Editing a minibinder against an AsnC family transcriptional regulator

The target, an AsnC family transcriptional regulator from Pseudomonadota: MEQNTDEVRRKRQPERDLDAMDRKLLGVLVEDATTSYAELGDRVGLSPPAAYERVKRLRRSGAIRRVAALIDPEAVGKTLLAFVHVDTTGWGKTPALLAIEQHPEVEEIHSVAGDTCMLLKVRTESTHALEGLLARLYDTPGVKATRSYVVLSTYLERPVQPGTTREWPTPAQNAREGSTGFNDRD

The starting binder, 70 residues long: MSEEERVRKSVEEIVEEYDDPDEALEAARAILSRDFGLGDSMEVYFNSKGELVVKVSDFEIEVEFDKFFQ

Computed backbone of the complex, before any changes:
Amino acid sequence: MEQNTDEVRRKRQPERDLDAMDRKLLGVLVEDATTSYAELGDRVGLSPPAAYERVKRLRRSGAIRRVAALIDPEAVGKTLLAFVHVDTTGWGKTPALLAIEQHPEVEEIHSVAGDTCMLLKVRTESTHALEGLLARLYDTPGVKATRSYVVLSTYLERPVQPGTTREWPTPAQNAREGSTGFNDRD
Amino acid sequence: MSEEERVRKSVEEIVEEYDDPDEALEAARAILSRDFGLGDSMEVYFNSKGELVVKVSDFEIEVEFDKFFQ
Repeated sequence: MEQNTDEVRRKRQPERDLDAMDRKLLGVLVEDATTSYAELGDRVGLSPPAAYERVKRLRRSGAIRRVAALIDPEAVGKTLLAFVHVDTTGWGKTPALLAIEQHPEVEEIHSVAGDTCMLLKVRTESTHALEGLLARLYDTPGVKATRSYVVLSTYLERPVQPGTTREWPTPAQNAREGSTGFNDRD
Repeated sequence: MSEEERVRKSVEEIVEEYDDPDEALEAARAILSRDFGLGDSMEVYFNSKGELVVKVSDFEIEVEFDKFFQ
């Protein structure tokens, strides 16, 4: 009854093991993934090979999924950003609905909890192109309705950051000091 | 400091970090490629003396790896 020693080997659970230095390295790499190992090491107090080994582990573990370019949407003519809510009958994660991922205008597809079933992030070159995408959605079995939120201005858009807010306000503290939770976030 | 001297120092740091020559070789290729832009233009290997050799068009260095024969 030997079992699955394979399952035991998966104890190398990568994302549970990030330490503070890993987070500092990720913070540098999220700004510029071409940063040299010597510079990475200088910023966190490691030799270049030690920094290399940490980055290699972060890639192997999947903490760094891949390194890729961030493209300016205007350079590729996709000047319209929208978020589309999709109300579905039943389970919204059908193969027919998820096939919408084949369109390069679709950047994200999420199943959500709340007053809609799916949330899409899309970039199109025009309102006409958005209309075409919506028509494809309505032709999909199980889609009942969509609501589109066309973005007028984007003030912040960035990759996942390795840091977290260090302290959240407490309910009693917020009630007594109107600005404390507001001012303590920097 | 010349590029050759900077590369030599980098290789010296690499050989101090590793016990396994295959790991040292992999690290040398990755680090020298990223930090010095030497990617496709360099040869990196161990010679019969157990030295890590980095060879490019402009220079060649050899750095001892004491653990090579262990």

The site is a patch of target helices and an adjoining loop. From the binder's first helix, Glu13, Ile14 and Glu17 gather around target Pro49, and Tyr18 in the following loop hydrogen-bonds to target Glu53. On the second helix, Ala27, Ala30 and Ile31 lie against target Tyr52, Glu26 pairs with target Lys56, and Arg34 and Asp35 meet the target stretch from Thr35 to Ala38. All structures and effects on binding here are computed, and none comes from an experiment.

Round 1. When glutamate 17 to lysine and glutamate 26 to methionine are introduced into the starting binder, predicted binding is greatly weakened. Glu17 originally rests on target Pro49, and Glu26 forms a salt bridge with target Lys56. Methionine cannot make that bridge, and lysine reverses the charge at 17. Either could matter, but the variant cannot be placed reliably on the target, so its contacts are unknown. Neither edit is kept.

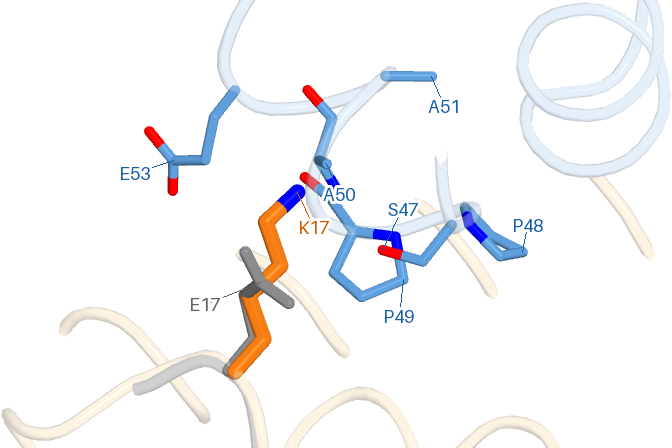
Glutamate 17 to lysine near target Pro49 and Glu53, overlaid on the earlier pose, with the old side chain gray, the new one orange and target residues blue. Dashes in these pictures mark polar contacts in a single prediction; some don't hold up in repeat predictions, and the text doesn't count them.

Round 2. With glutamate 17 to tyrosine and isoleucine 31 to alanine, modelled binding goes down sharply. Binder Ile31 sits among target Tyr37, Pro49 and Tyr52, and alanine probably leaves that hydrophobic space underfilled. Tyrosine also brings a bulky ring to where Glu17 meets target Pro49. No dependable complex emerges, and both edits are dropped.

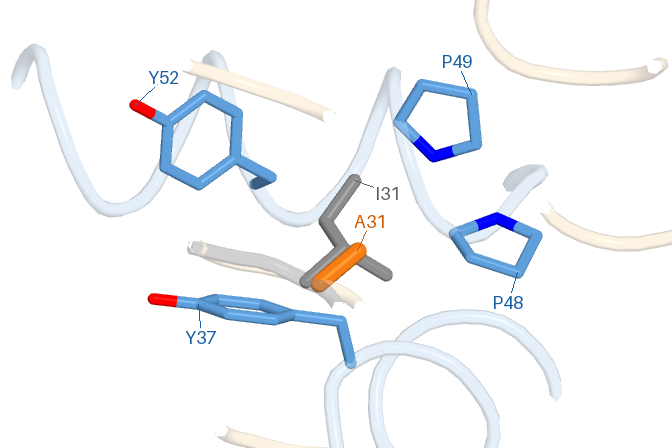
Isoleucine 31 to alanine among target Tyr37, Pro48, Pro49 and Tyr52, overlaid on the earlier pose.

Round 3. Once arginine 29 to phenylalanine, glutamate 62 to lysine and phenylalanine 65 to tyrosine are introduced, the predicted interaction weakens. These positions lie in the binder's second helix, third strand and a loop, and none touches the target consistently before or after. The binder adopts a different pose, but the contacts do not explain why. The starting binder stays the best design so far.

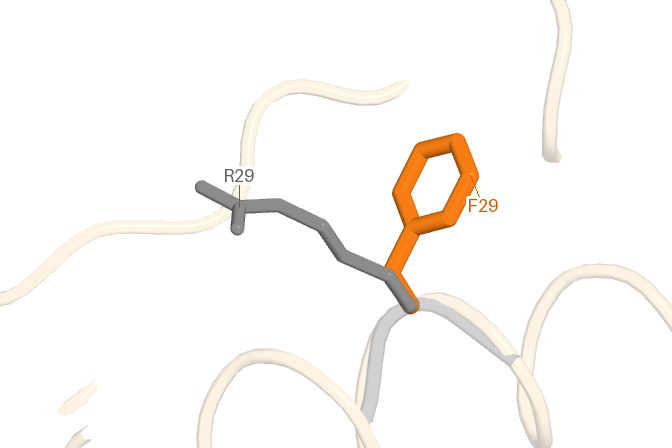
Arginine 29 to phenylalanine, with the old binder overlaid on the new pose and no target residue near enough to draw.

Round 4. The pairing of isoleucine 31 to valine with arginine 34 to tyrosine is worth a look, because it severely impairs predicted binding. Valine offers less hydrophobic surface to the target rings around binder position 31. Tyrosine replaces an arginine that hydrogen-bonds to the backbone of target Thr35 and leans on Ser36 and Tyr37. The variant's placement is uncertain and neither change is isolated. Both are discarded.

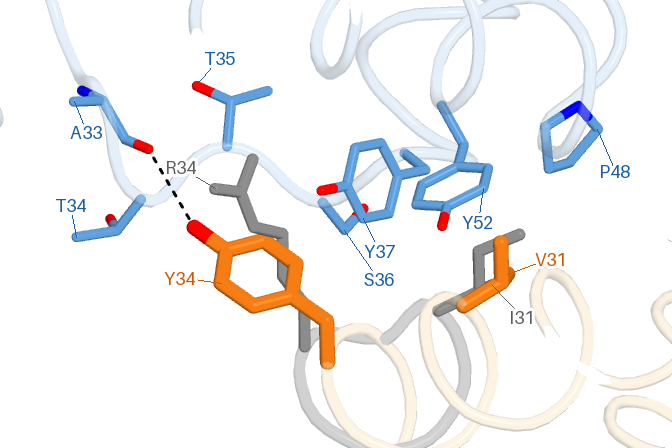
Arginine 34 to tyrosine and isoleucine 31 to valine, with target Thr35, Ser36, Tyr37 and Tyr52.

Round 5. With tyrosine 18 to histidine and isoleucine 31 to serine, the computed affinity is seemingly far lower than that of the best design so far. The shorter histidine may not reach target Glu53 as Tyr18 does, and serine puts a small polar group where Ile31 meets nonpolar rings. Both are plausible costs, though there is no trustworthy structure to check them against. Neither edit carries forward.

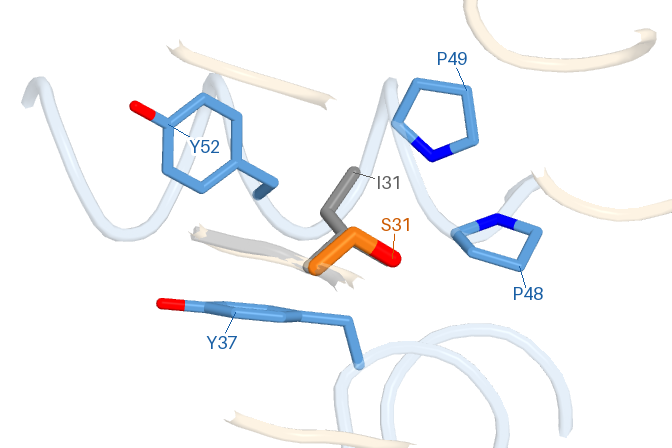
Isoleucine 31 to serine beside target Tyr37, Pro49 and Tyr52, overlaid on the earlier pose.

Round 6. When isoleucine 14 to asparagine and alanine 30 to leucine are introduced, predicted binding is much weaker. Ile14 gives target Pro49 a hydrophobic partner, a role that suits asparagine poorly. Ala30 lies against target Tyr52, where leucine may be too large. The variant finds no convincing pose, and both edits are set aside.

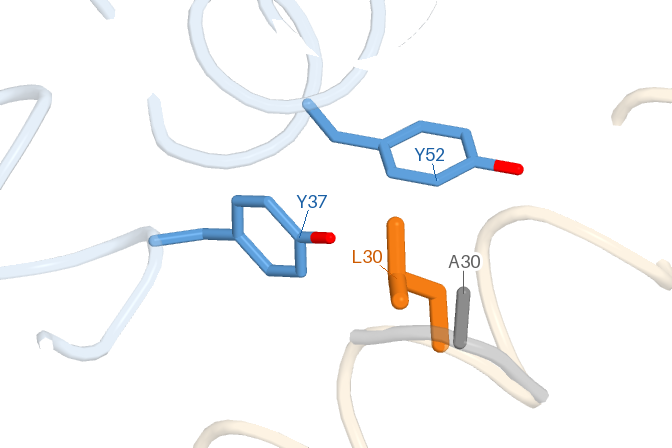
Alanine 30 to leucine near target Tyr37 and Tyr52, overlaid on the earlier pose.

Round 7. With arginine 34 to isoleucine and aspartate 35 to isoleucine, modelled binding falls steeply. Both original residues touch target Ser36 and Tyr37, and Asp35 hydrogen-bonds to the backbone of target Tyr37 and Ala38. A carboxylate suits the exposed backbone amides at the start of a helix, whereas isoleucine's side chain makes no hydrogen bonds at either position. That loss may contribute, although the new arrangement is unresolved. The edits are dropped.

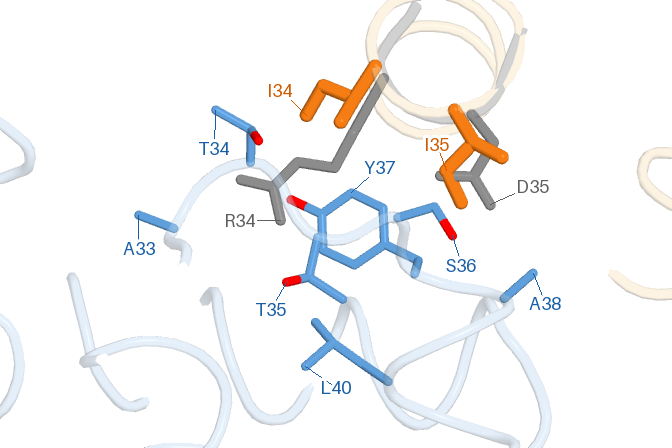
Arginine 34 and aspartate 35, each to isoleucine, along target Thr35 to Ala38, overlaid on the earlier pose.

Round 8. Once arginine 34 to tyrosine and aspartate 35 to methionine are introduced, the predicted interaction weakens greatly. Methionine is a poor stand-in for Asp35 against the backbone of target Tyr37 and Ala38, and again no reliable complex forms. Tyrosine at binder position 34 has appeared only alongside another interface edit, so its own effect remains unknown. Neither edit is retained.

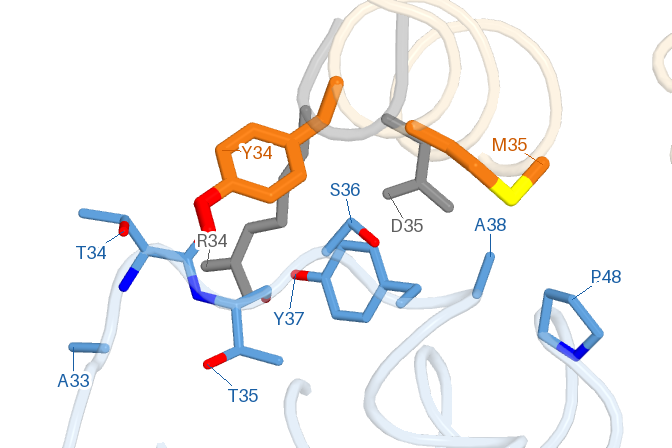
Arginine 34 to tyrosine and aspartate 35 to methionine, with target Thr35, Ser36, Tyr37 and Ala38.

Round 9. Glutamate 26 to arginine with alanine 27 to leucine merits a look, because the pair badly impairs modelled binding. Arginine sets a positive charge opposite target Lys56, formerly a salt-bridge partner. Leucine adds bulk where Ala27 fits against target Tyr52. Repulsion and crowding are reasonable guesses, but the pose is too uncertain to confirm either. Both edits are discarded.

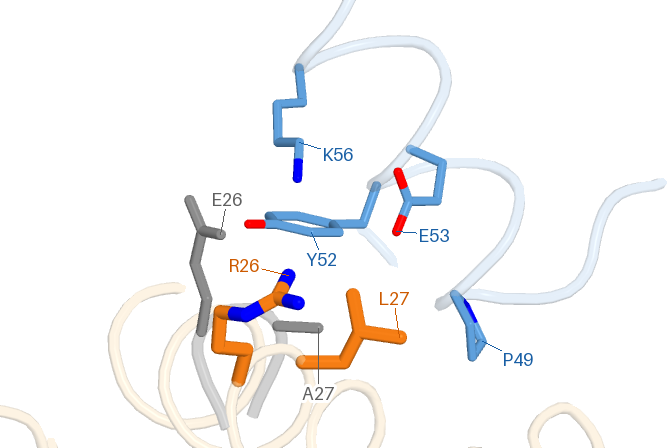
Alanine 27 to leucine and glutamate 26 to arginine, with target Tyr52, Glu53 and Lys56.

Round 10. With glutamate 13 to glutamine, alanine 30 to lysine and arginine 34 to lysine, predicted affinity appears far lower than that of the best design so far. Glutamine removes a charge beside target Pro49 with little change in shape. Lysine at 34 keeps the charge but may miss arginine's bond to the target Thr35 backbone. Lysine at 30 is long and charged, perhaps too much so beside target Tyr52. No clear placement separates these possibilities, and the starting binder stands.

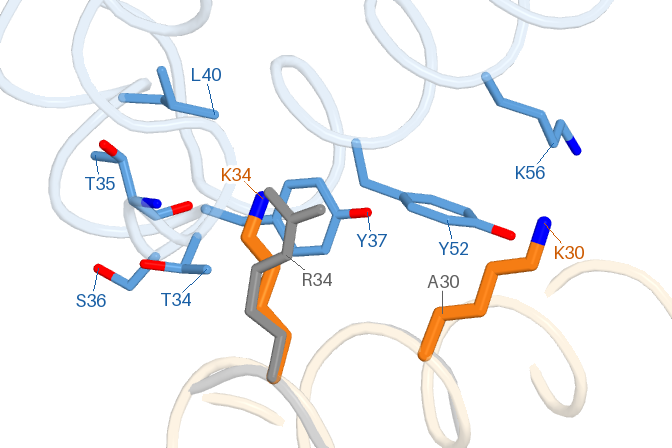
Arginine 34 and alanine 30, each to lysine, near target Thr35, Tyr37 and Tyr52, overlaid on the earlier pose.

Round 11. When glutamate 13 to isoleucine, isoleucine 31 to phenylalanine and aspartate 35 to tyrosine are introduced, computed binding is severely weakened. Isoleucine could suit target Pro49, but phenylalanine may overfill the space Ile31 occupies, and tyrosine removes the carboxylate that holds the backbone of target Tyr37 and Ala38. The variant settles into no credible pose, and none of the edits is kept.

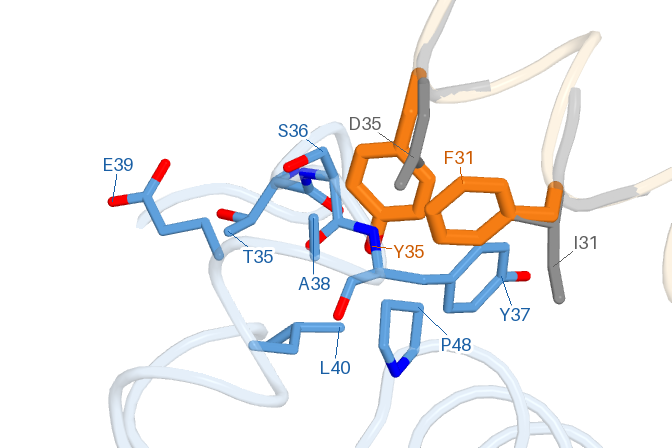
Isoleucine 31 to phenylalanine and aspartate 35 to tyrosine near target Tyr37, Ala38 and Pro48, overlaid on the earlier pose.

Round 12. With glutamate 3 to leucine and arginine 34 to phenylalanine, predicted binding goes up. Position 3, in the binder's first helix, has no lasting contact before or after. Phe34 gives up arginine's bond to the target Thr35 backbone, keeps Ser36 and Tyr37, and reaches target Thr34. Elsewhere, binder Glu13 gains contact with target Pro48, and Glu17 hydrogen-bonds to target Ser47. A flat ring may fit this surface better than a flexible charged chain, here with Ile31 and Asp35 intact, although no variant separates the edits. Both enter the new best design so far.

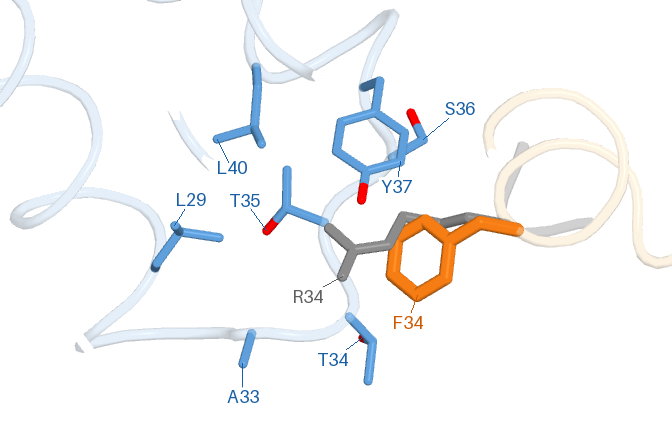
Arginine 34 to phenylalanine, with target Thr34, Thr35, Ser36 and Tyr37.

Round 13. Once isoleucine 14 to valine and valine 56 to threonine are introduced, the modelled interaction weakens. Val14 still touches target Pro49, though the smaller side chain may cover it less well. Binder position 56, in the second strand, has no consistent target contact either way, so a polar residue there would presumably act through the fold. The contacts do not settle the cause, and the round 12 design stays.

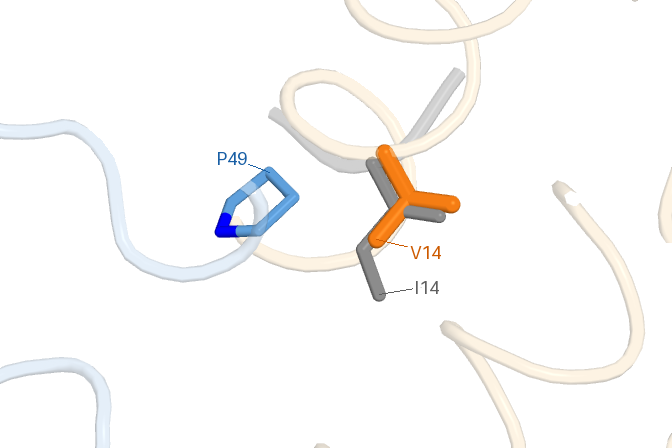
Isoleucine 14 to valine beside target Pro49.

Round 14. The set of serine 10 to isoleucine, glutamate 13 to glutamine and phenylalanine 68 to tyrosine deserves a look, because it improves predicted binding. Ser10 has no regular target partner, whereas Ile10 rests on target Pro48. Residue 13 shifts from Pro48 to Pro49, and loop residue 68 stays out of the interface. Binder Ile31 also gains Pro48, while Glu17 loses target Ala50 and Tyr18 loses Pro49. Better hydrophobic cover of Pro48 is a plausible reason, but no edit is isolated, and Gln13 also appears in the weaker round 10 variant. All three edits join the best design so far.

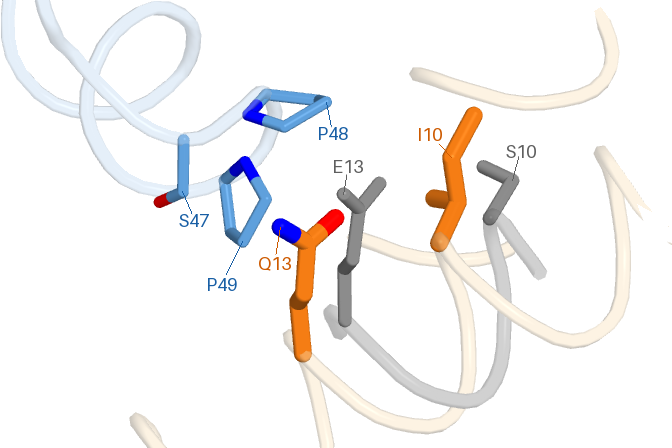
Glutamate 13 to glutamine and serine 10 to isoleucine, with target Ser47, Pro48 and Pro49.

Round 15. With phenylalanine 34 to leucine and aspartate 35 to phenylalanine, computed affinity is seemingly far below that of the best design so far. Leucine lacks the ring that spreads over target Thr34, Ser36 and Tyr37, and phenylalanine cannot reproduce Asp35's bonds to the target backbone. The complex can no longer be modelled with confidence, and both edits are dropped.

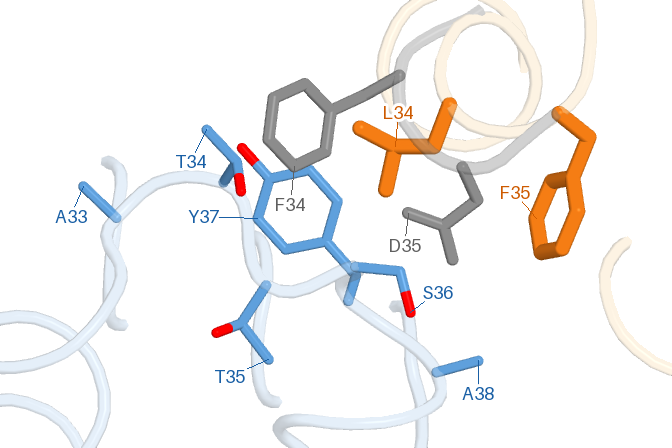
Phenylalanine 34 to leucine and aspartate 35 to phenylalanine along target Thr34 to Ala38, overlaid on the earlier pose.

The best design overall comes from round 14 and carries Leu3, Ile10, Gln13, Phe34 and Tyr68. Its interface is modelled with confidence, and it is predicted to bind far better than the starting binder.

Final sequence: MSLEERVRKIVEQIVEEYDDPDEALEAARAILSFDFGLGDSMEVYFNSKGELVVKVSDFEIEVEFDKYFQ

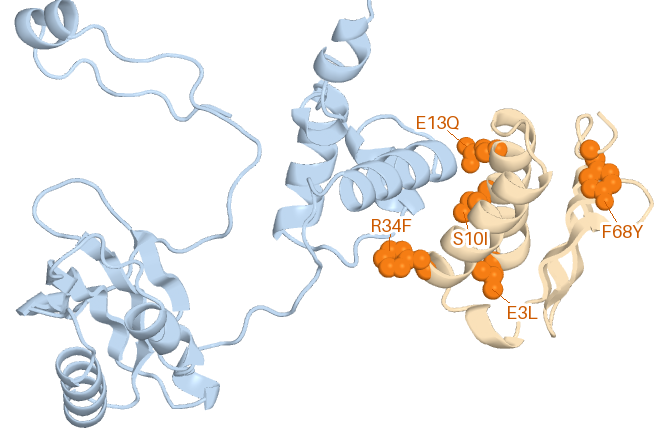
The final complex, with the target pale blue, the binder pale orange and side chains that differ from the start as orange spheres.

For this target, the predictions favor hydrophobic cover over its Pro48, Pro49, Tyr37 and Tyr52. Binder Ile10 and Ile14 cover the prolines, with Gln13 alongside, and Ile31 reaches across prolines and tyrosines alike. Every variant with a smaller, polar or aromatic residue at 31 fares much worse. Alanines at 27 and 30 appear to suit the close approach to target Tyr52, and phenylalanine is the favored residue at 34, against target Thr34, Ser36 and Tyr37.

Around this patch, the predictions favor well-placed hydrogen bonds: binder Asp35 to the backbone of target Tyr37 and Ala38, Glu17 to target Ser47, and Tyr18 to target Glu53. The starting salt bridge to target Lys56 is absent from the final interface, so it seems dispensable. The changes to avoid are bulk at 27 or 30, shrinking 14, resizing 31, and trading Asp35 for a hydrophobic or aromatic side chain. Because every round combines edits, these preferences remain inferences about individual positions.